# Nanobody designs against YciF

The target was Protein YciF from Verrucomicrobiota, possibly a single domain of it.

Target sequence: MKLDTLQKLYTEELRDLYNAENQLLKALPKMAKAASSEELKNAFEKHLEQTKGHVERLEQVFEELGETRRVRHAVL

Starting nanobody, numbered sequentially along the chain: EVQLVESGGGLVQAGGSLRLSCAASGSISDANIIGWYRQAPGKQRVVVASILANDYLLYSNSVKGRFTISRDNAKNTVYLQMNSLKPEDTAVYYCWLMDPSGRDYWGQGTQVTVSS

A model of the two together, with the target as the first chain:
């Protein structure tokens, strides 16, 4: 398997994760407001903060993959 | 666009069980966020059960251990199994989901009445 094919496979899987995490970013604040107990509200808010962290990490990975491809392409 | 229709509500004695179904008019496999809400008379609509990404489940404390949310993507259906029902569970139950674009959809609701 060529390196470019392997990178494309990883990028597609990461993009799917990114889409799923973005759905959570939109939903979790709404669900926290609709929680009837402080414990459930805190669970949704904790998940929201974790999701924000995941999105930021995925965005960094995409930037590194793009920069890595640009650097490799420019050297070649 | 998705239409949601709840069914399975009704009158049940305390301690009894009901299974609610939420039939979707289209595929729900892309919906990573699904929930059941309820609204008791004179109260705000609140979430009681949810399926988050990676099938992570969250329940309100009042239903934890008694209610189970699930989905069957092949049937485009969401379920709420309600066991050990109490009069305090009396409410209209609404199915909810969010699509990948962030648009949310609500069912029309199904009445659950638990008599003592």
């Amino acid at each position: 398997m060529k390196l470019d094919t392997l990178q494309k496979l990883y990028t597609e899987e990461l993009r799917d994760l990114y889409n799923a995490e973005n759905q959570l970013l939109k939903a979790l604040p709404k669900m926290a407001k609709a929680a009837s107990s402080e414990e459930l509200k805190n669970a949704f808010e904790k998940h929201l903060e974790q999701t924000k962290g995941h999105v930021e990490r995925l965005e960094q990975v995409f930037e590194e993959l793009g920069e890595t491809r640009r650097v490799r392409h420019a050297v070649l | 666009e998705v239409q949601l229709v709840e069914s399975g509500g009704g009158l049940v004695q305390a301690g009894g069980s009901l299974r609610l179904s939420c039939a979707a008019s289209g595929s729900i496999s892309d919906a990573n966020i699904i929930g059941w809400y309820r609204q008791a008379p004179g109260k705000q609509r609140v979430v009681v059960a949810s399926i988050l990404a990676n099938d992570y489940l969250l329940y309100s404390n009042s239903v934890k251990g008694r209610f189970t949310i699930s989905r069957d993507n092949a049937k485009n259906t969401v379920y709420l199994q309600m066991n050990s029902l109490k009069p305090e569970d009396t409410a209209v139950y609404y199915c909810w989901l969010m699509d990948p674009s962030g648009r949310d959809y609500w069912g029309q609701g199904t009445q659950v009445t638990v008599s003592s």

All structures and outcomes here were computed, and none was verified by measurement.

1. Predicted change in binding for Asn32Asp: a decrease. In CDR1, Asn32 had rested against target Ala20 and Gln23, with a backbone hydrogen bond to Gln23. The variant could not be placed reliably on the target. A charge may have been unwelcome at so close a contact, and the starting design remained the incumbent.

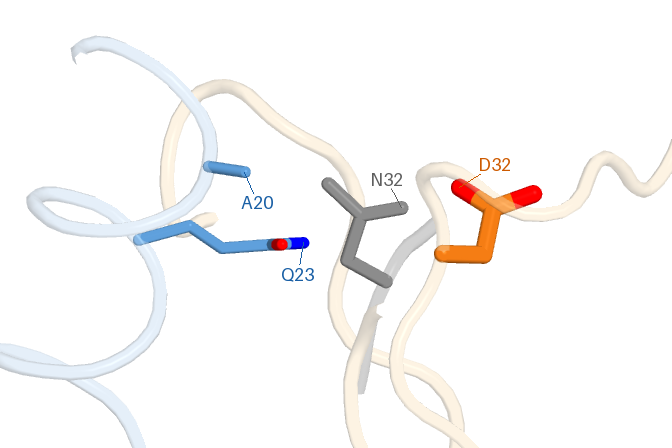
Asn32Asp beside target Ala20 and Gln23, with the old side chain gray, the new one orange and target residues blue, as in every close-up. Only one of the repeated predictions is pictured each time, with dashes for its possible hydrogen bonds; only those that persist from model to model count as bonds in the text.

2. Introduced into the binder, Asn32Thr gave a predicted affinity that was severely compromised. No dependable pose emerged. Threonine is neutral but branches next to the backbone, which may have disturbed the loop shape that presented the hydrogen bond to target Gln23.

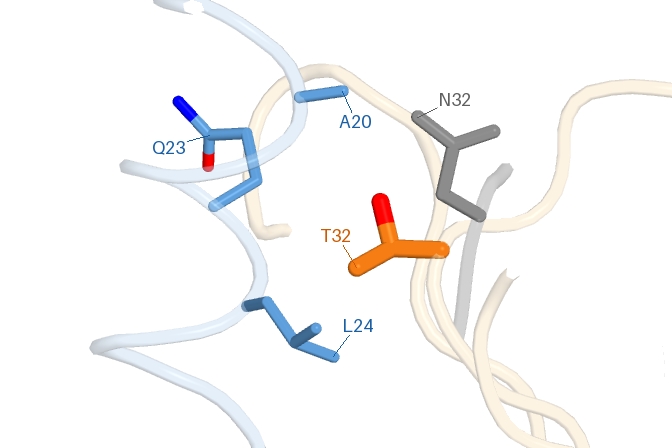
Asn32Thr with target Ala20, Gln23 and Leu24.

3. The Ser50Asp/Leu58Phe/Asp104Arg variant was predicted to bind much less strongly than the incumbent, and its placement was uncertain. In CDR2, Ser50 had touched target Met31 and Phe44, and Leu58 had touched Ala43 and Phe44. Asp104 in CDR3 had formed a salt bridge with target Lys30. A charge beside hydrophobic residues, a bulkier ring and a reversed charge facing lysine were all plausible, inseparable causes.

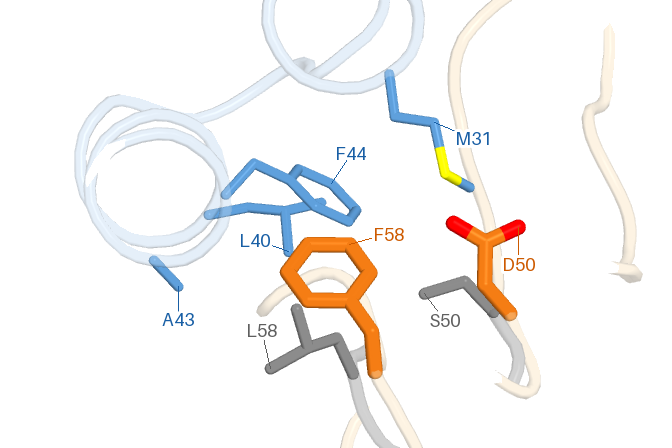
Leu58Phe and Ser50Asp laid onto the earlier pose, with target Met31, Leu40, Ala43 and Phe44.

4. Bottom line on Ile33Met/Ala53Tyr/Tyr59Phe: much poorer predicted binding. Ile33 in CDR1 had lain against target Gln23, Leu24 and Ala27. In CDR2, Ala53 had met target Leu24, while Tyr59 only grazed Leu40. The variant had no trustworthy pose. Longer side chains at 33 and 53 may have crowded the target helix, though neither was isolated here.

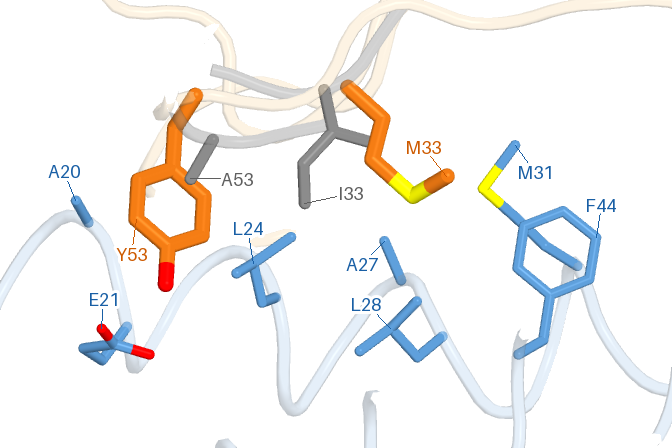
Ile33Met and Ala53Tyr laid onto the earlier pose, with target residues including Leu24, Ala27 and Met31.

5. Predicted change in binding for Ala31Leu/Tyr56Asn/Gly102Gln: an increase. In CDR1, Leu31 made a backbone hydrogen bond to target Gln23, which alanine had only brushed. Asn56 in CDR2 kept tyrosine's contact with target His47 and added a hydrogen bond. Gln102 in CDR3 settled against target Gln23 and Lys26, where glycine had offered little.

Elsewhere, binder Met98 gained a backbone hydrogen bond to Gln23, and Leu52 reached target Met31 and Phe44. Binder Asn32 lost its hold on Gln23, and Ser50 its contact with Met31. The added polar contacts probably helped, but no single substitution could take the credit. All three were carried forward in the new incumbent.

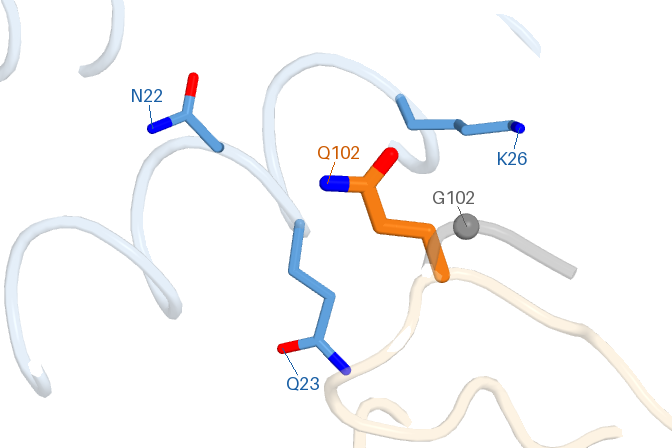
Gly102Gln with target Asn22, Gln23 and Lys26.

6. With Pro100Val in CDR3, predicted affinity was about conserved. Both proline and valine merely skimmed target Gln23, so there was presumably little to gain or lose. Framework Asn61 lost some contact with target Glu39, and the incumbent stayed.

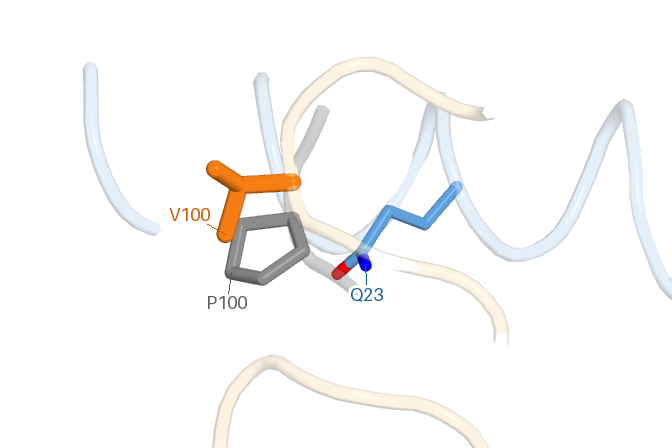
Pro100Val with target Gln23.

7. The Leu31Met variant was expected to bind far less strongly than the incumbent, and its position on the target was unresolved. Leu31 had bonded to target Gln23 through the backbone, which methionine could also do, so the contacts did not explain the loss.

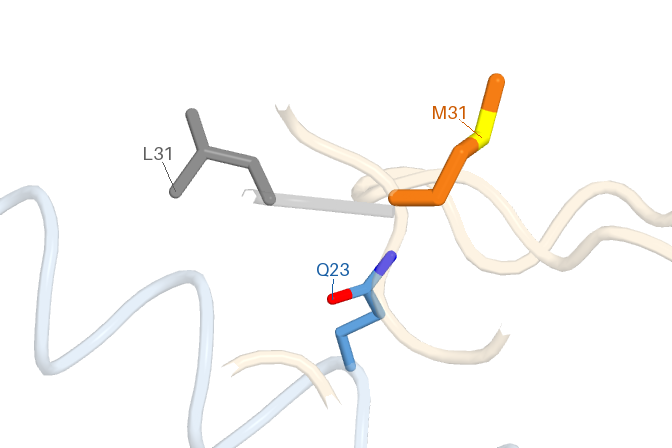
Leu31Met laid onto the earlier pose, with target Gln23.

8. Bottom line on Leu31Gln/Trp96Ile/Met98Tyr: much poorer predicted binding, without a reliable pose. Besides altering Leu31, this variant replaced two CDR3 contacts. Trp96 had covered target Met31, and Met98 had lain along Gln23, Lys26 and Ala27. Losing the broad indole or exchanging a flexible chain for a ring could have hurt, as could the change at 31.

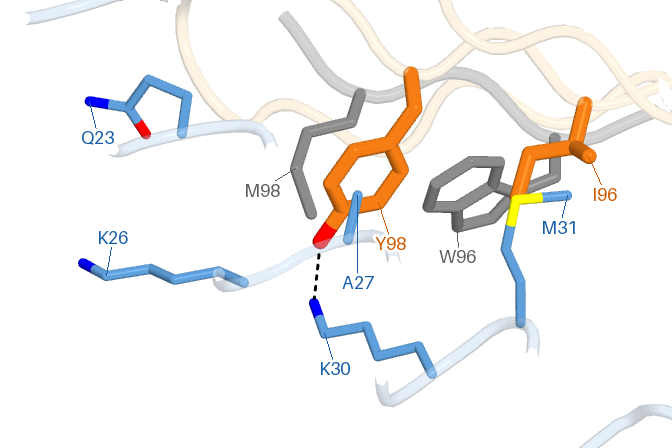
Met98Tyr and Trp96Ile with target Gln23, Lys26, Ala27, Lys30 and Met31.

9. Predicted change in binding for Ile33Gln: a large decrease. Isoleucine had fitted against target Gln23, Leu24 and Ala27, whereas the variant found no convincing placement. Glutamine is longer and lacks a branch next to the backbone, so it may have suited this close approach to the helix poorly.

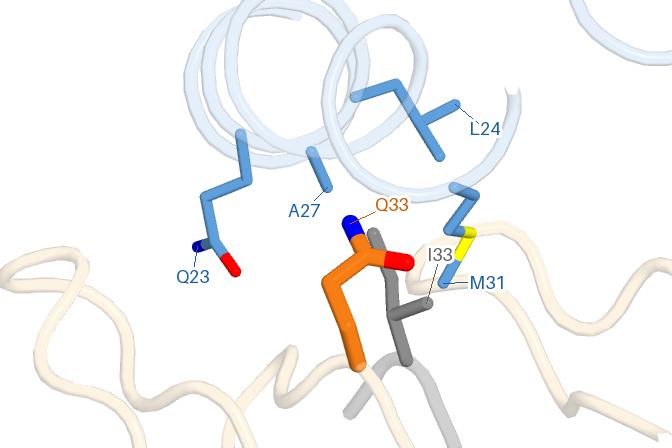
Ile33Gln with target Gln23, Leu24, Ala27 and Met31.

10. Introduced alone, Ile33Met left predicted affinity severely compromised, again with an uncertain pose. Methionine retained the hydrophobic character of isoleucine yet failed as glutamine had. This suggested that length or branching mattered more than polarity opposite target Leu24 and Ala27.

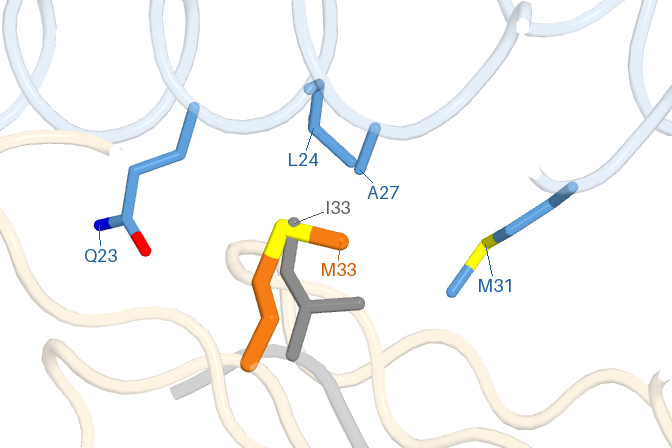
Ile33Met with target Gln23, Leu24, Ala27 and Met31.

11. In the model, the Leu52Phe variant bound less strongly than the incumbent. Leu52 in CDR2 had contacted target Met31, Phe44 and His47. Phenylalanine kept the first two, left His47 and reached Leu24 and Leu28, while binder Ser50 regained target Met31. The wider contact did not pay, perhaps because a flat, rigid ring fitted this hydrophobic patch less well.

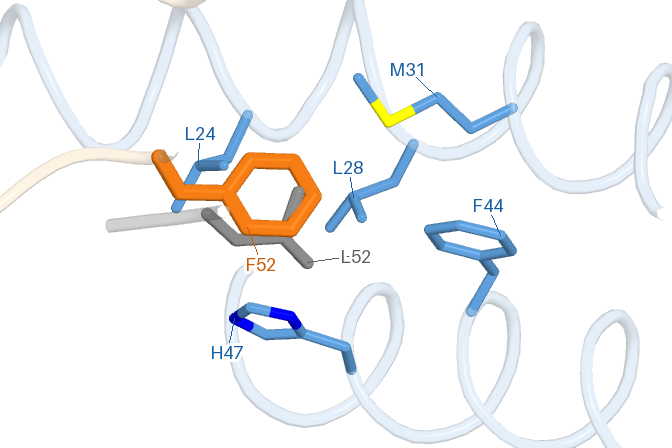
Leu52Phe with target Leu24, Leu28, Met31, Phe44 and His47.

12. Bottom line on Asn32Asp in this background: improved predicted binding. Asparagine and aspartate each made only glancing contact with target Gln23, so the contacts did not account for the gain. Unlike in variant 1, position 32 no longer carried the hydrogen bond to Gln23, which may have left it free to accept a charge. This variant became the incumbent.

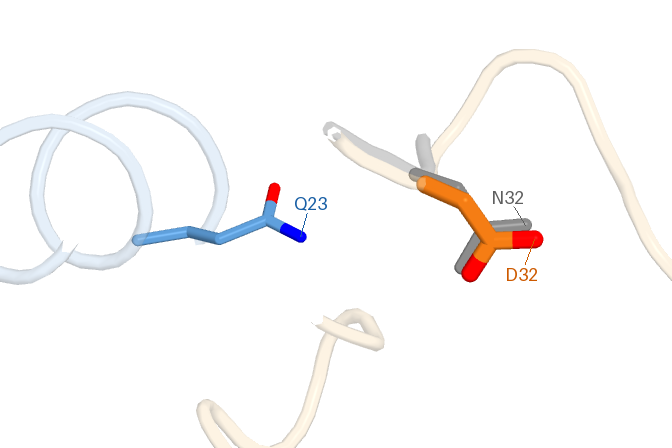
Asn32Asp with target Gln23.

13. Predicted change in binding for Asp104Pro: a large decrease, with no dependable pose. Proline removed the carboxylate that had paired with target Lys30, and it also restricts the backbone. Either the missing salt bridge or a distorted CDR3 could have been responsible.

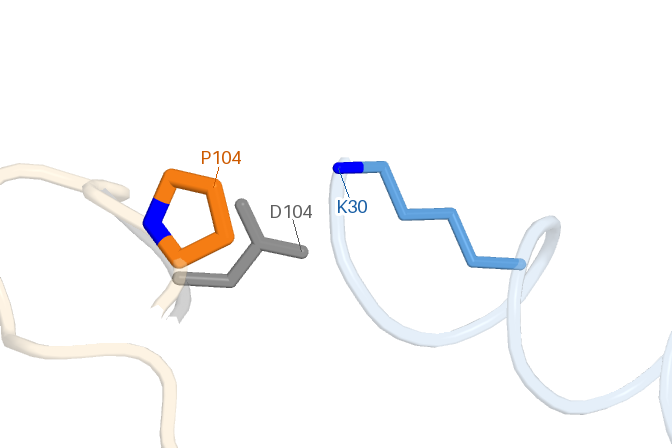
Asp104Pro laid onto the earlier pose, with target Lys30.

14. Introduced into the binder, Ile33Thr improved the predicted affinity. Isoleucine had leaned on target Gln23, Leu24 and Ala27, whereas threonine hydrogen-bonded to Gln23 and touched Ala27 and Met31. It likely succeeded where glutamine and methionine had not because it kept a short, branched shape while adding a hydroxyl.

Binder Leu31 also gained contact with target Asp16, Leu52 with Leu24, and Asn56 with His47. Binder Leu52 left target Phe44, Asn61 loosened against Glu39, and Asp99 lost a backbone hydrogen bond to Gln23. Thr33 was carried forward.

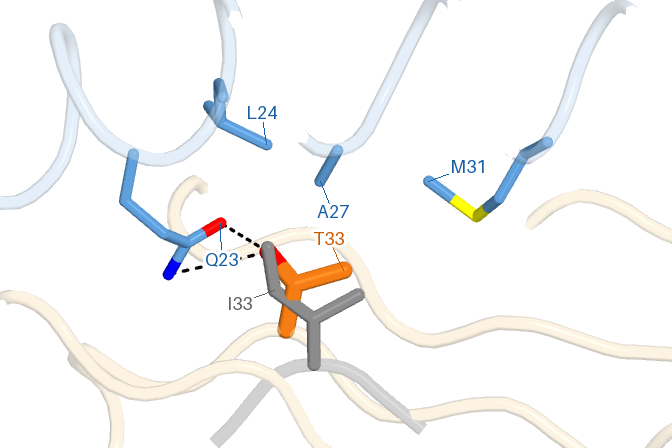
Ile33Thr with target Gln23, Leu24, Ala27 and Met31.

15. The Ser50Glu/Leu52Ala/Met98Lys variant was predicted to bind far less strongly than the incumbent and could not be positioned with confidence. Glu50 put a charge near target Met31 and Phe44. Ala52 removed most of a side chain that had met target Leu24, Leu28, Met31 and His47. Lys98 brought positive charge toward target Lys26 and Lys30. Any of these could have contributed.

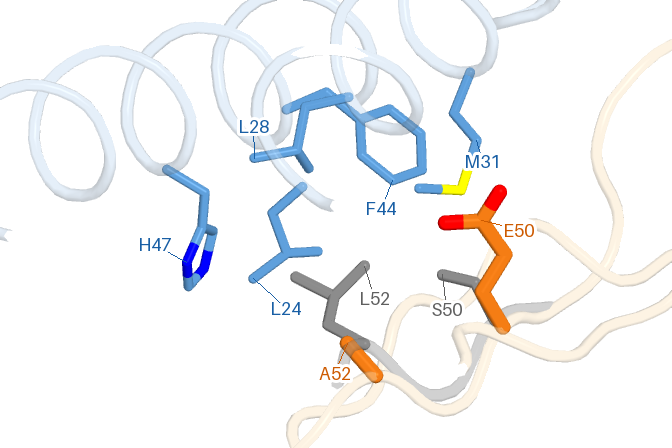
Leu52Ala and Ser50Glu laid onto the earlier pose, with target Leu24, Leu28, Met31, Phe44 and His47.

16. Bottom line on Ser50Arg: much poorer predicted binding, with the pose left in doubt. Serine had made only light contact with target Met31 and Phe44, but that did not necessarily mean there was room. Together with the aspartate and glutamate variants, this suggested that the site disfavored larger, charged side chains of either sign.

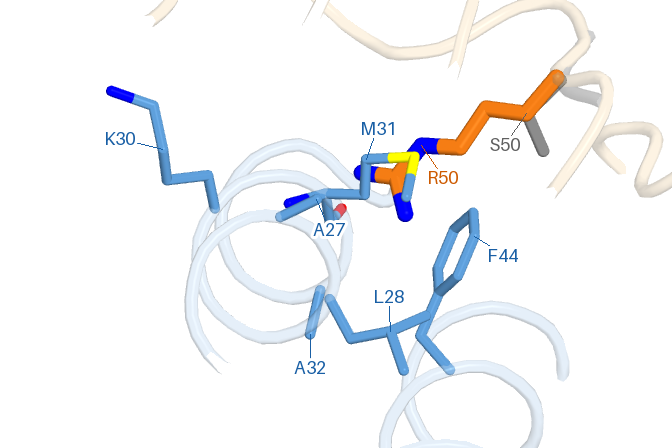
Ser50Arg laid onto the earlier pose, with target residues including Lys30, Met31 and Phe44.

17. Predicted change in binding for Leu52Ile: a decrease. Isoleucine kept target Leu28, Met31 and His47 but gave up Leu24, which binder Thr33 now touched. Binder Ser50 gained target Phe44, and Leu58 exchanged His47 for Ala43. As the two isomers are similarly hydrophobic, the position of the branch probably mattered.

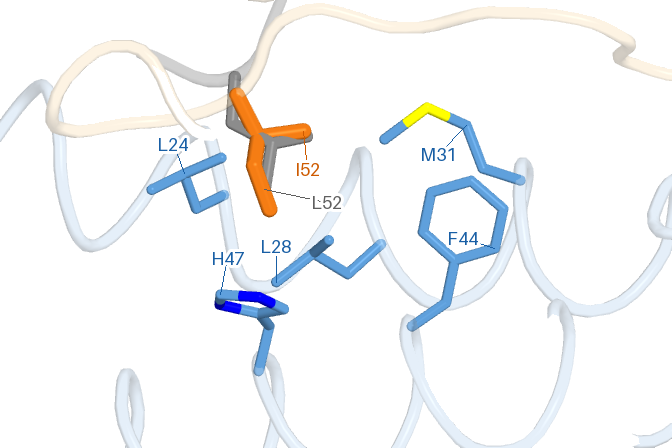
Leu52Ile with target Leu24, Leu28, Met31, Phe44 and His47.

18. With Gln102Tyr, predicted affinity was compromised. Glutamine had lain against target Gln23 and Lys26, with a backbone hydrogen bond to Lys26. Tyrosine kept both neighbors and added Asn22, but the hydrogen bond disappeared and binder Pro100 lost target Asn19. The ring may have shifted CDR3 on this polar surface.

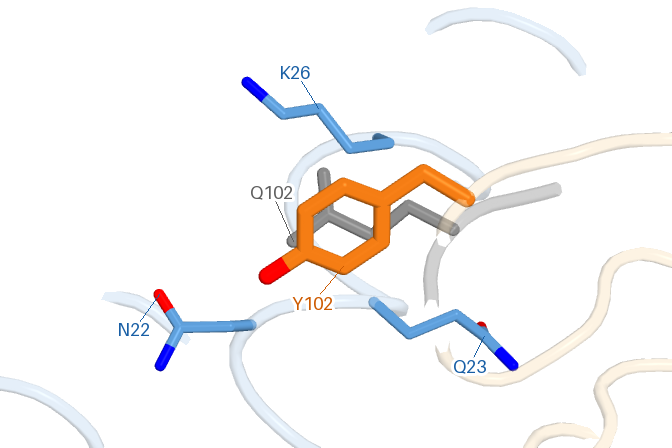
Gln102Tyr with target Asn22, Gln23 and Lys26.

19. The Leu52Phe variant, now made alongside Asp32 and Thr33, was again expected to bind less strongly than the incumbent. Phenylalanine kept target Leu24, Leu28, Met31 and His47 and added Phe44. Binder Thr33 gained target Leu24, and Leu58 gained Ala43. No lost contact explained the result, which was consistent with the ring being a poorer fit.

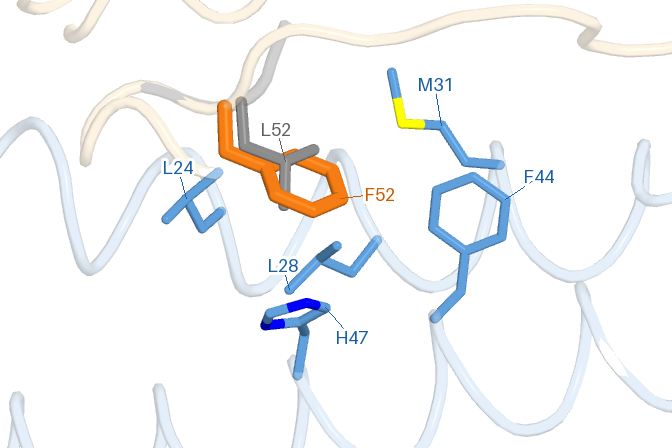
Leu52Phe with target Leu24, Leu28, Met31, Phe44 and His47.

The best design was variant 14, carrying Ala31Leu/Asn32Asp/Ile33Thr/Tyr56Asn/Gly102Gln. It was predicted to bind far better than the start, through a confidently modelled interface.

Final sequence: EVQLVESGGGLVQAGGSLRLSCAASGSISDLDTIGWYRQAPGKQRVVVASILANDNLLYSNSVKGRFTISRDNAKNTVYLQMNSLKPEDTAVYYCWLMDPSQRDYWGQGTQVTVSS

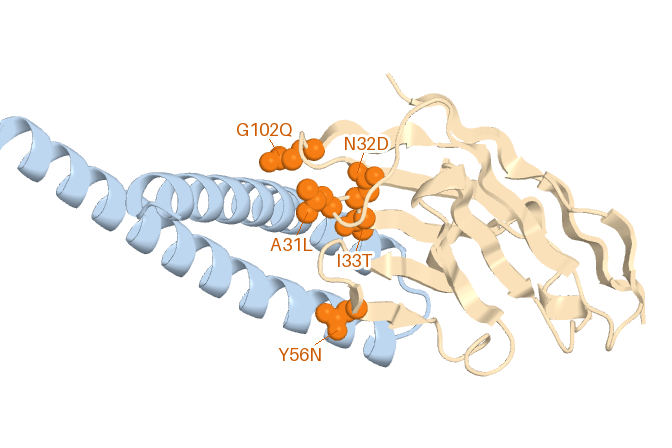
The final complex, with the target pale blue, the binder pale orange and side chains that differ from the start as orange spheres.

The predictions favored a close fit to the target's hydrophobic helical surface, edged with polar contacts. Leucine suited binder position 52, facing target Leu24, Leu28, Met31 and His47, better than isoleucine or phenylalanine. Binder Trp96, Met98, Ala53 and Leu58 completed this cover, though they were changed only in combinations. Framework Tyr37, Val46, Val47 and Asn61, never varied, held the target around Ala34, Ser36, Glu39 and Phe44.

Target Gln23 was the polar hub, hydrogen-bonded by binder Leu31, Thr33 and Met98. The models preferred leucine at 31 and a short, branched residue at 33, best of all threonine. They also favored glutamine over tyrosine at 102, beside target Lys26, and aspartate at 104, opposite Lys30. Asn56 near target His47 helped only as far as a joint substitution could show, and Asp32 was favored only once position 32 had withdrawn from Gln23.

The predictions argued against long side chains at 33, methionine at 31, charged residues at 50, proline at 104, and aromatic rings at 52 or 102, even where those rings touched more of the target.